# Designing a nanobody against ClpS

Our target was the ATP-dependent Clp protease adapter protein ClpS: MEHMHPDGETEVMDRPPKRKKKIPESPRKFKVIYHNDDFTPMEFVAWSLQVYFSKSEPDANSIMLEVHKQGKAIVGVYDHQIAESKIYDVTESAREYDFPLRVTGEPE

We started from this nanobody, numbered sequentially rather than by antibody convention: EVQLLESGGGLVQPGGSLRLSCAASGRADHTYFEGWFRQAPGKGREFVATINWEYGRTYYGDSVKGRFTISRDNSKNTAYLQMNSLRAEDTAVYYCAAIDFQQRDDGTPPSDIYWGQGTQVTVSS

Backbone model:
């Protein structure tokens, strides 16, 4: 329920507070972003894009180069739960080898 | 330098099973991920499954989750892909791959991705 984070209005959420008549919410989409660092190998970045984000090899390489050259790159747009799951999986994979790769989600 | 050799491909009917093998040689102690990718005619390579040799963690592509299982036999330096409930869309050349890291004092490991030659899997009635 609590979001990291979206709206208020009033603490009371939701709408505020509430549980009465339900109003359908629009699906939320999140941009997933890779951030550059000096220690994560570029080949791991490209591998992880193919493994966790289903990128083709050419697209993964292009995104990896953008991360390197521009400091960050959007890798895709996903429903919130899918984005969180993918961010978790790739982050856990990186940390198994002490790579500091940072992958974040932002509302679209 | 890592060299990878796939085997086990062939022709199978829908609903059937195959087991692919990937024998590795020249593998250094710091090779940490191995996996399978596939390439259907006219398409790029897509991810199928990966295993972390050190920790055994596995991850699967959505289209094969629940049907394919990756495993390894350390005594033979061999990874396996058990493919069950095969479908026509699983038809592809299957490649094993490994990503090899070397640690450095400056904290920037060099790395390479090594690919096998591929083995054909054809699912057809």
């Amino acid at each position: 329920m609590e979001h990291m984070h979206p709206d208020g209005e009033t603490e009371v959420m939701d709408r505020p507070p509430k549980r009465k008549k339900k109003i359908p919410e629009s699906p939320r989409k999140f941009k997933v972003i890779y951030h550059n660092d000096d220690f994560t190998p570029m080949e791991f970045v490209a591998w992880s894009l193919q493994v966790y984000f289903s990128k083709s090899e050419p697209d993964a390489n292009s995104i990896m180069l953008e991360v390197h050259k521009q400091g960050k790159a959007i890798v895709g747009v996903y429903d919130h739960q899918i984005a969180e799951s993918k961010i978790y999986d790739v982050t856990e994979s990186a940390r198994e080898y002490d790579f500091p790769l940072r992958v974040t989600g932002e509302p679209e | 330098e890592v060299q990878l050799l796939e085997s086990g491909g062939g022709l199978v009917q829908p609903g059937g099973s195959l087991r692919l093998s990937c024998a590795a040689s020249g593998r250094a102690d710091h090779t940490y991920f191995e996996g399978w990718f596939r390439q259907a005619p006219g398409k790029g390579r897509e991810f199928v499954a990966t295993i972390n040799w050190e920790y055994g963690r596995t991850y699967y592509g959505d289209s094969v989750k629940g049907r394919f299982t990756i495993s390894r036999d350390n005594s033979k330096n061999t990874a396996y892909l058990q493919m069950n409930s095969l479908r026509a869309e699983d038809t592809a050349v299957y490649y094993c791959a490994a990503i090899d890291f070397q640690q450095r004092d400056d904290g920037t490991p060099p790395s390479d991705i090594y690919w096998g030659q591929g083995t054909q899997v054809t699912v057809s009635s």

Every structure and binding outcome here was computed, and none was measured.

## CDR1, CDR3 and their neighbors

The first mutant was Y32→F + S111→A. In CDR1, Y32 lay against ClpS Y97 and made a backbone hydrogen bond to it, while S111 in CDR3 hydrogen-bonded to ClpS E43. Placed in the starting nanobody, our parent sequence, the pair shifted predicted binding very unfavorably. No reliable pose emerged, so we could not tell which mutation mattered.

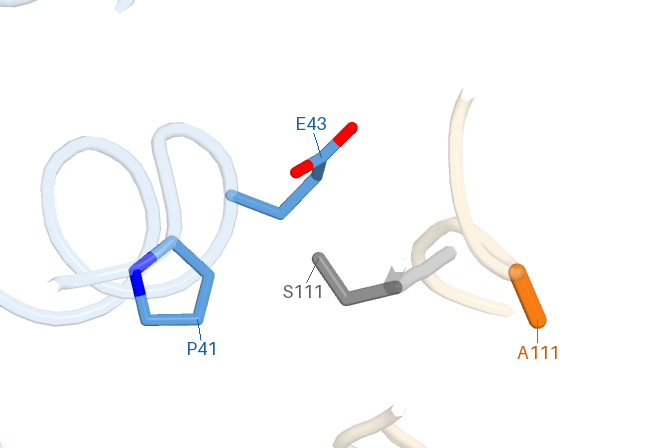
S111→A overlaid on the parent's pose near ClpS P41 and E43, with the old side chain gray, the new one orange and target residues blue. These views use one predicted model apiece and draw its polar contacts as dashes; the description keeps to bonds found in a majority of the models.

Next came Y32→G + T50→S, which removed the ring beside ClpS Y97 and trimmed a CDR2 residue that grazed ClpS W47 and V51. Computationally, this binder bound far less well than the parent sequence, and its placement was uncertain. Glycine may have made CDR1 too flexible, though it was not tested alone.

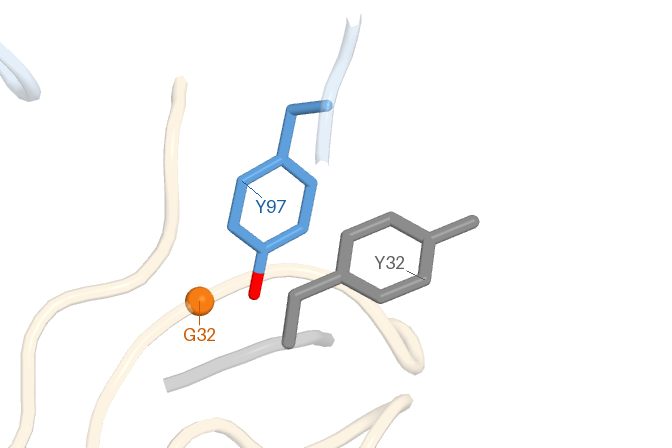
Y32→G beside ClpS Y97.

Y32→M + F33→A replaced the same tyrosine along with its neighbor, which nestled among ClpS F44, W47 and Y97. The mutant showed much poorer predicted binding, with no dependable pose. Taking two adjacent rings away from an aromatic patch plausibly cost too much packing.

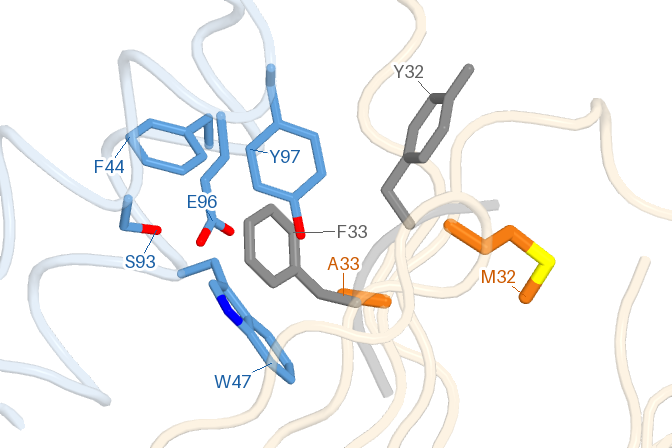
Y32→M + F33→A with ClpS F44, W47 and Y97.

Within CDR3, S111→A + I113→T removed the hydroxyl bonded to ClpS E43 and shortened a side chain resting on ClpS W47. Placed in the parent sequence, these mutations shifted predicted binding favorably, and both were carried forward. A111 still leaned on ClpS E43, T113 made no lasting contact, and binder T31 took over from Y32 in packing against ClpS Y97. The lost contacts were apparently dispensable, but the new ones did not clearly explain the gain.

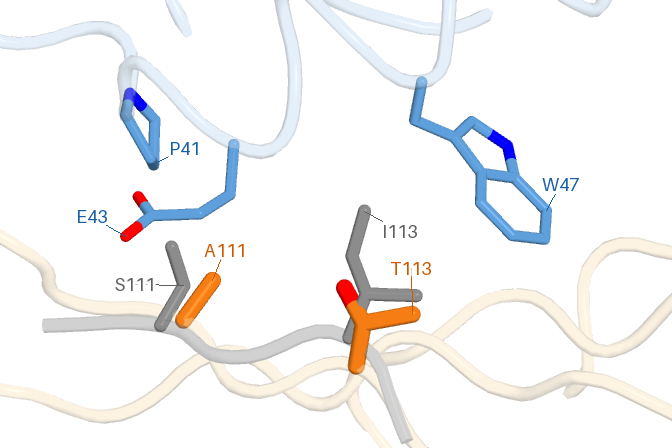
S111→A + I113→T near ClpS P41, E43 and W47.

## CDR2 and the helix bearing ClpS E96

T31→I + T50→F enlarged two threonines, one touching ClpS Y97 and the other just reaching ClpS W47 and V51. In the computation, this binder compared very unfavorably with the parent sequence and found no convincing pose. A phenyl ring may have been too bulky at position 50, although the isoleucine could also have contributed.

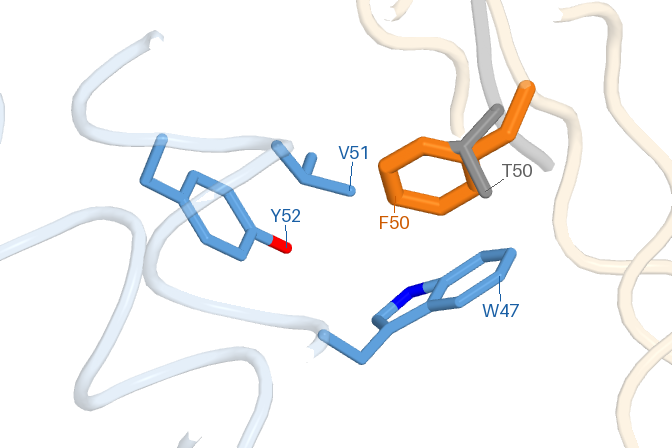
T50→F facing ClpS W47, V51 and Y52.

Then came N52→Y + Y59→I. The binder's N52 hydrogen-bonded to ClpS E96 and Y97, and its Y59 covered ClpS V51, Y52 and D89. The mutant showed far weaker modelled binding and could not be placed reliably. Losing either the compact amide or the broad ring could have been responsible.

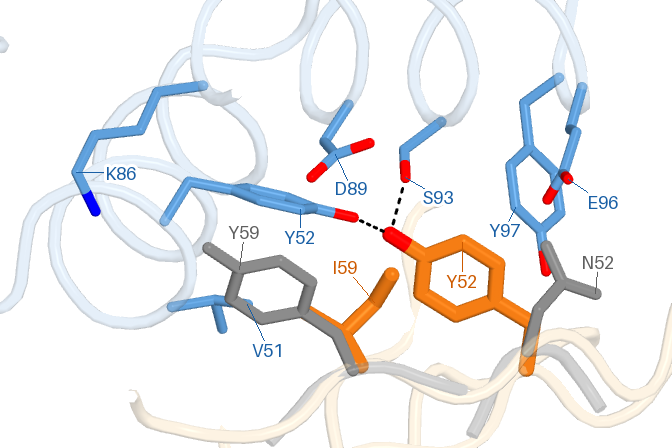
N52→Y + Y59→I with ClpS V51, Y52, D89, E96 and Y97.

N52→K changed only the amide that bridged ClpS E96 and Y97. In the parent sequence, it shifted predicted binding sharply for the worse. The lysine formed a salt bridge with ClpS E96 and a hydrogen bond to S93, but binder F33 came away from ClpS F44 and Y97, and binder Y55 from E96. Accommodating the longer side chain probably cost more packing than the charge pair repaid.

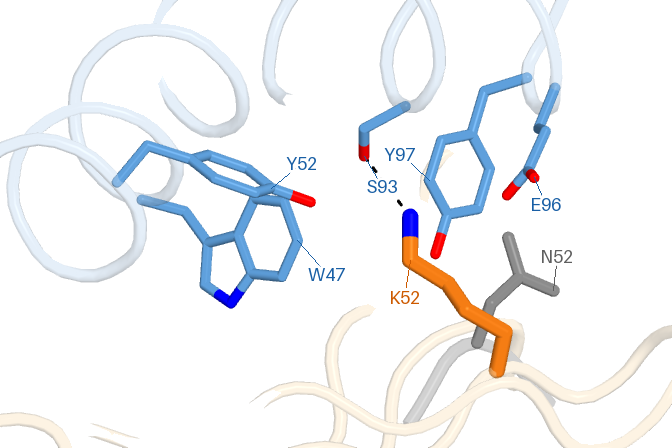
N52→K near ClpS S93, E96 and Y97.

Y59→L exchanged the ring over ClpS V51, Y52 and D89 for a branched hydrocarbon. Computationally, the binder bound much less favorably than the parent sequence. There was no trustworthy pose to inspect, but hydrophobicity alone seemed a poor substitute for tyrosine's reach and flat face.

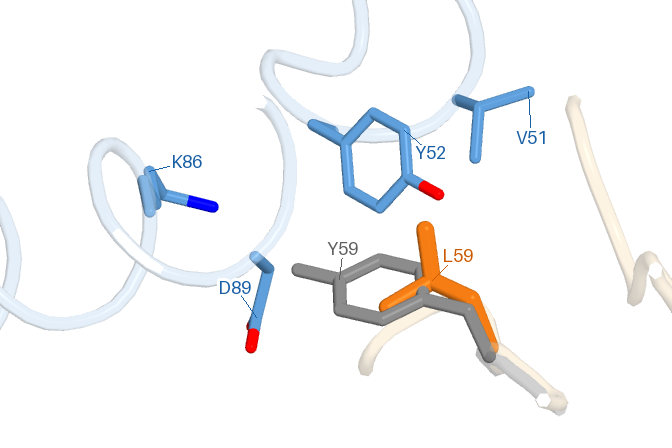
Y59→L overlaid on the parent's pose beside ClpS V51, Y52, K86 and D89.

N52→F + Y55→N replaced the amide bonded to ClpS E96 and Y97 with a ring, and the ring lying on E96 with an amide. This mutant showed poorer predicted binding. F52 met ClpS W47 and S93, N55 hydrogen-bonded to ClpS E96, and the target's W47 gained binder T50 as a partner while losing framework residue F37. The new contacts apparently did not make up for the old arrangement.

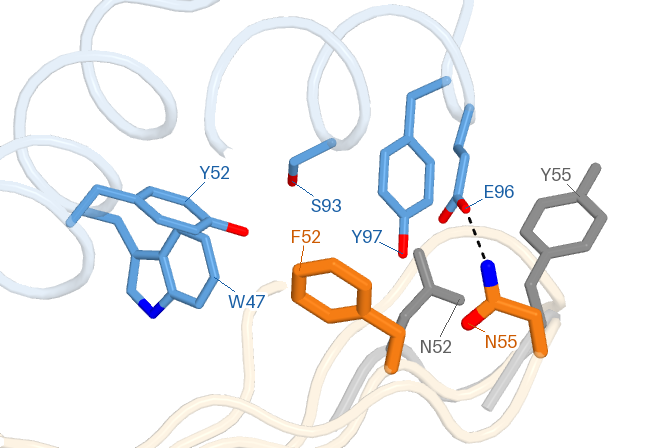
N52→F + Y55→N with ClpS W47, S93, E96 and Y97.

## Around ClpS F44, W47 and E96

F33→D put a carboxylate in place of the ring among ClpS F44, W47 and Y97. Introduced into the parent sequence, it produced a large unfavorable shift in predicted binding and left the pose unresolved. Burying a charge strips away its water, and these aromatic neighbors probably offered little in return.

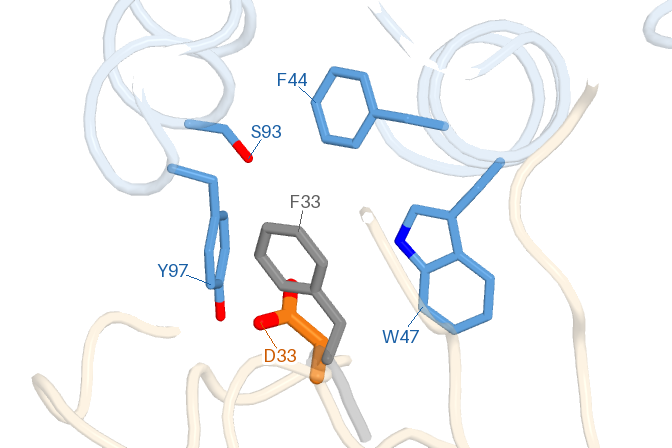
F33→D overlaid on the parent's pose among ClpS F44, W47, S93 and Y97.

A97→W + F101→M altered two CDR3 residues: A97 brushed ClpS W47, and F101 contacted ClpS P41, F44, Y97 and F99. The binder was computed to bind far worse than the parent sequence, without a clear pose. Crowding by tryptophan and loss of the phenyl ring were both plausible causes.

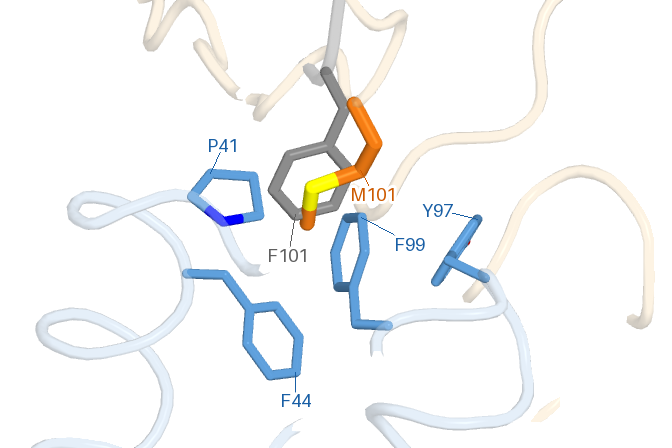
F101→M near ClpS P41, F44, Y97 and F99.

F33→A + N52→I removed the ring against ClpS F44, W47 and Y97, together with the amide bonded to E96 and Y97. The mutant showed reduced binding in the prediction. Of the three target rings, A33 reached only W47; I52 merely skimmed ClpS S93, E96 and Y97, and binder F101 left ClpS P41. The interface was probably less well filled, with nothing replacing the hydrogen bonds.

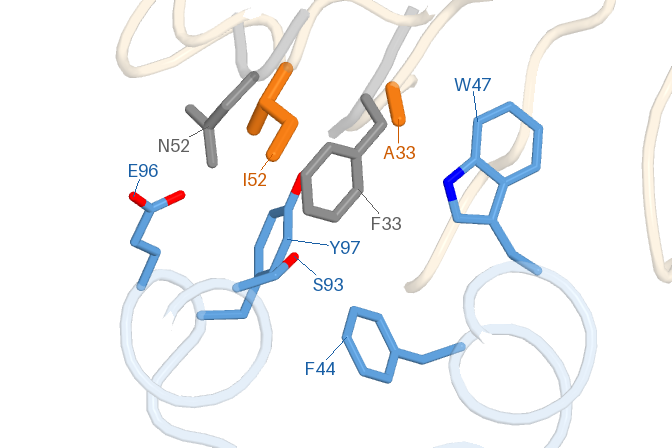
F33→A + N52→I with ClpS F44, W47, S93, E96 and Y97.

G35→Y + Y55→F added a ring where glycine scarcely met ClpS W47 and took the hydroxyl off the tyrosine on ClpS E96. Placed in the parent sequence, the pair shifted modelled binding unfavorably. Y35 settled against ClpS W47 and F55 stayed on E96. Binder F101 gained ClpS E43 and W47, and the backbone bond to ClpS Y97 passed from Y32 to T31. However, binder F33 lost ClpS F44 and binder F37 lost W47, suggesting that the added ring displaced useful packing.

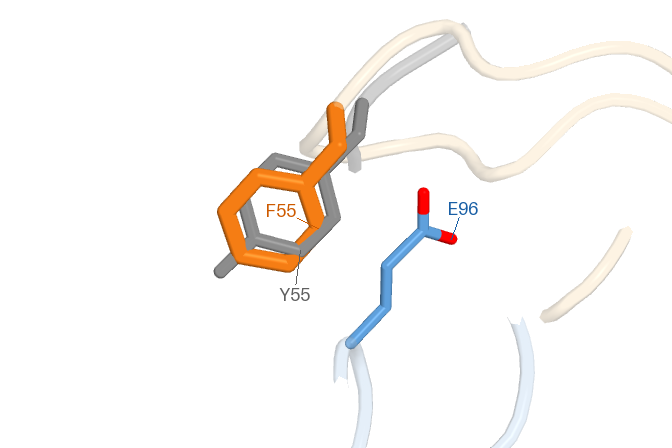
Y55→F beside ClpS E96.

I99→L simply moved the branch point of a CDR3 side chain touching ClpS W47. Computationally, this binder compared very poorly with the parent sequence. With no credible pose, the contacts could not explain why so small a change mattered so much.

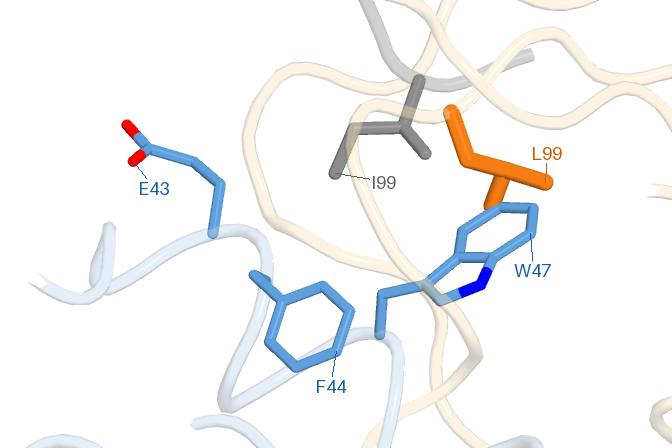
I99→L overlaid on the parent's pose near ClpS E43, F44 and W47.

Y55→E exchanged the ring lying along ClpS E96 for an acid. The mutant showed weaker predicted binding. E55 still touched the target's E96, bringing two negative charges together, while binder F33 lost ClpS F44 and binder F101 lost ClpS P41. Repulsion was the likely cause.

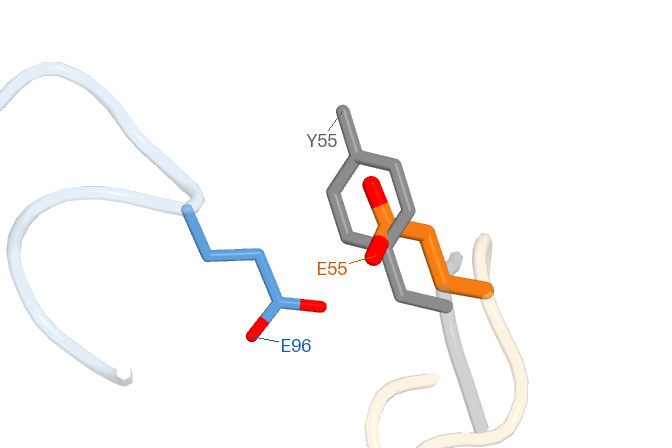
Y55→E next to ClpS E96.

## From ClpS F99 back to D89

I99→L + P109→K combined the leucine mutation beside ClpS W47 with replacement of a CDR3 proline resting on ClpS P41. In the parent sequence, the pair shifted predicted binding favorably, and both mutations were kept. L99 now contacted ClpS E43, F44 and W47. K109 lay against ClpS F99 and hydrogen-bonded to the backbone of ClpS Y97, while binder A111 picked up ClpS P41. Since leucine alone had fared badly, P109→K made the difference in this background, perhaps by freeing the loop to settle around a new anchor.

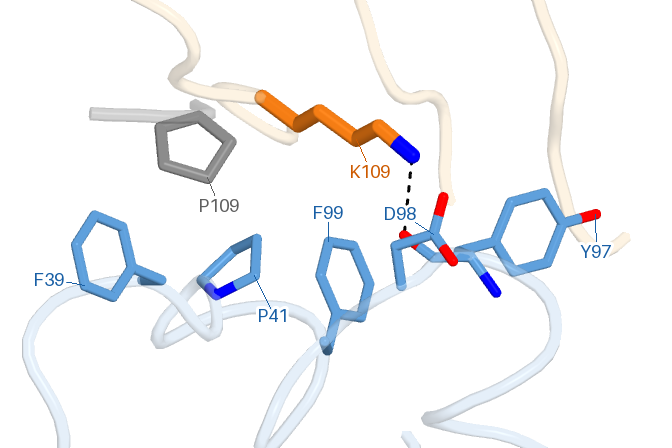
P109→K with ClpS F39, P41, Y97, D98 and F99.

Y32→M, this time alone, replaced a tyrosine that now only glanced off ClpS Y97. Computationally, the binder bound more favorably than the parent sequence and became the new parent. M32 fitted against ClpS F44, Y97 and F99, with a backbone hydrogen bond to Y97, while binder F101 gave up ClpS P41, F44 and F99. Flexible methionine probably reached between the rings more easily than tyrosine could. Its earlier poor showing had come alongside F33→A and with a different CDR3.

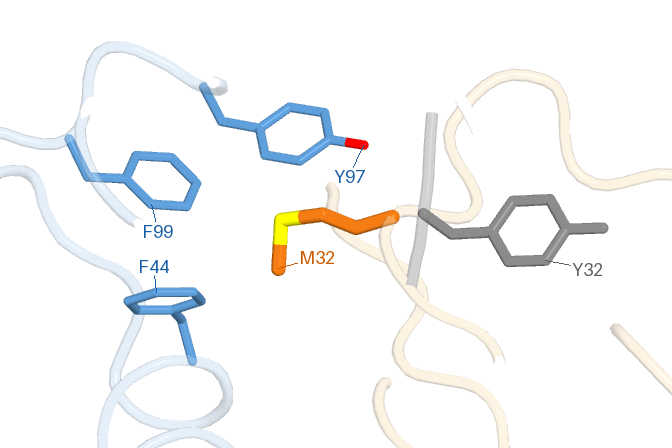
Y32→M among ClpS F44, Y97 and F99.

R57→D + Y59→S reversed the charge of a residue salt-bridged to ClpS E96 and removed the ring over ClpS V51, Y52 and D89. The mutant showed poorer predicted binding and was not kept. D57 brought a negative charge near ClpS E96, and S59 hardly reached ClpS V51 and Y52. Repulsion and lost packing may both have contributed.

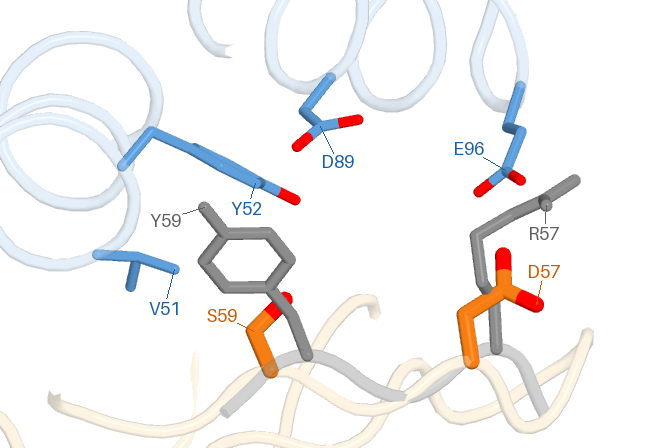
R57→D + Y59→S with ClpS V51, Y52, D89 and E96.

## The interface as a whole

The best design carried Y32→M + I99→L + P109→K + S111→A + I113→T. It had a confidently modelled interface and was predicted to bind far better than the starting nanobody.

Its sequence was: EVQLLESGGGLVQPGGSLRLSCAASGRADHTMFEGWFRQAPGKGREFVATINWEYGRTYYGDSVKGRFTISRDNSKNTAYLQMNSLRAEDTAVYYCAALDFQQRDDGTKPADTYWGQGTQVTVSS

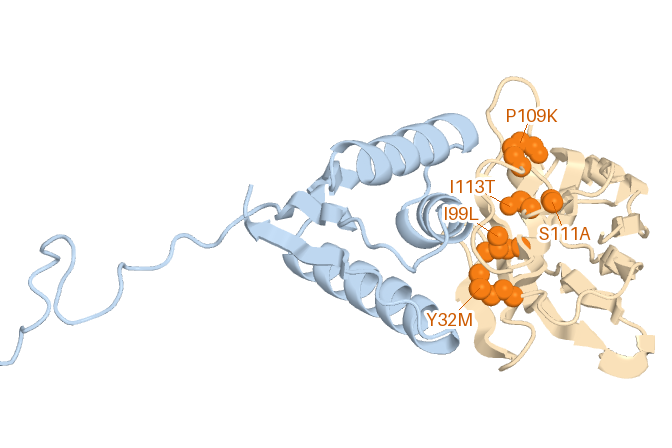
The final complex, with ClpS pale blue, the nanobody pale orange and side chains that differ from the start as orange spheres.

So what did ClpS want from a binder? The predictions favored hydrophobic cover for its aromatic residues F44, W47, Y97 and F99. On the binder, that meant a ring at 33, a flexible methionine at 32, and leucine at 99 provided that lysine was at 109, with F37 and F101 adding packing. Small side chains sufficed at 111 and 113.

Around CDR2, the predictions favored keeping a compact hydrogen-bonding amide at 52, tyrosine at 55 and a positive charge at 57 beside ClpS E96, and tyrosine at 59 across ClpS V51, Y52 and D89. They disfavored acids near ClpS E96 or within the aromatic patch, and mutants that shrank binder positions 33 or 59 or replaced N52. Large rings at binder positions 35, 50 and 97 also looked unpromising, though each was tried only with a second mutation.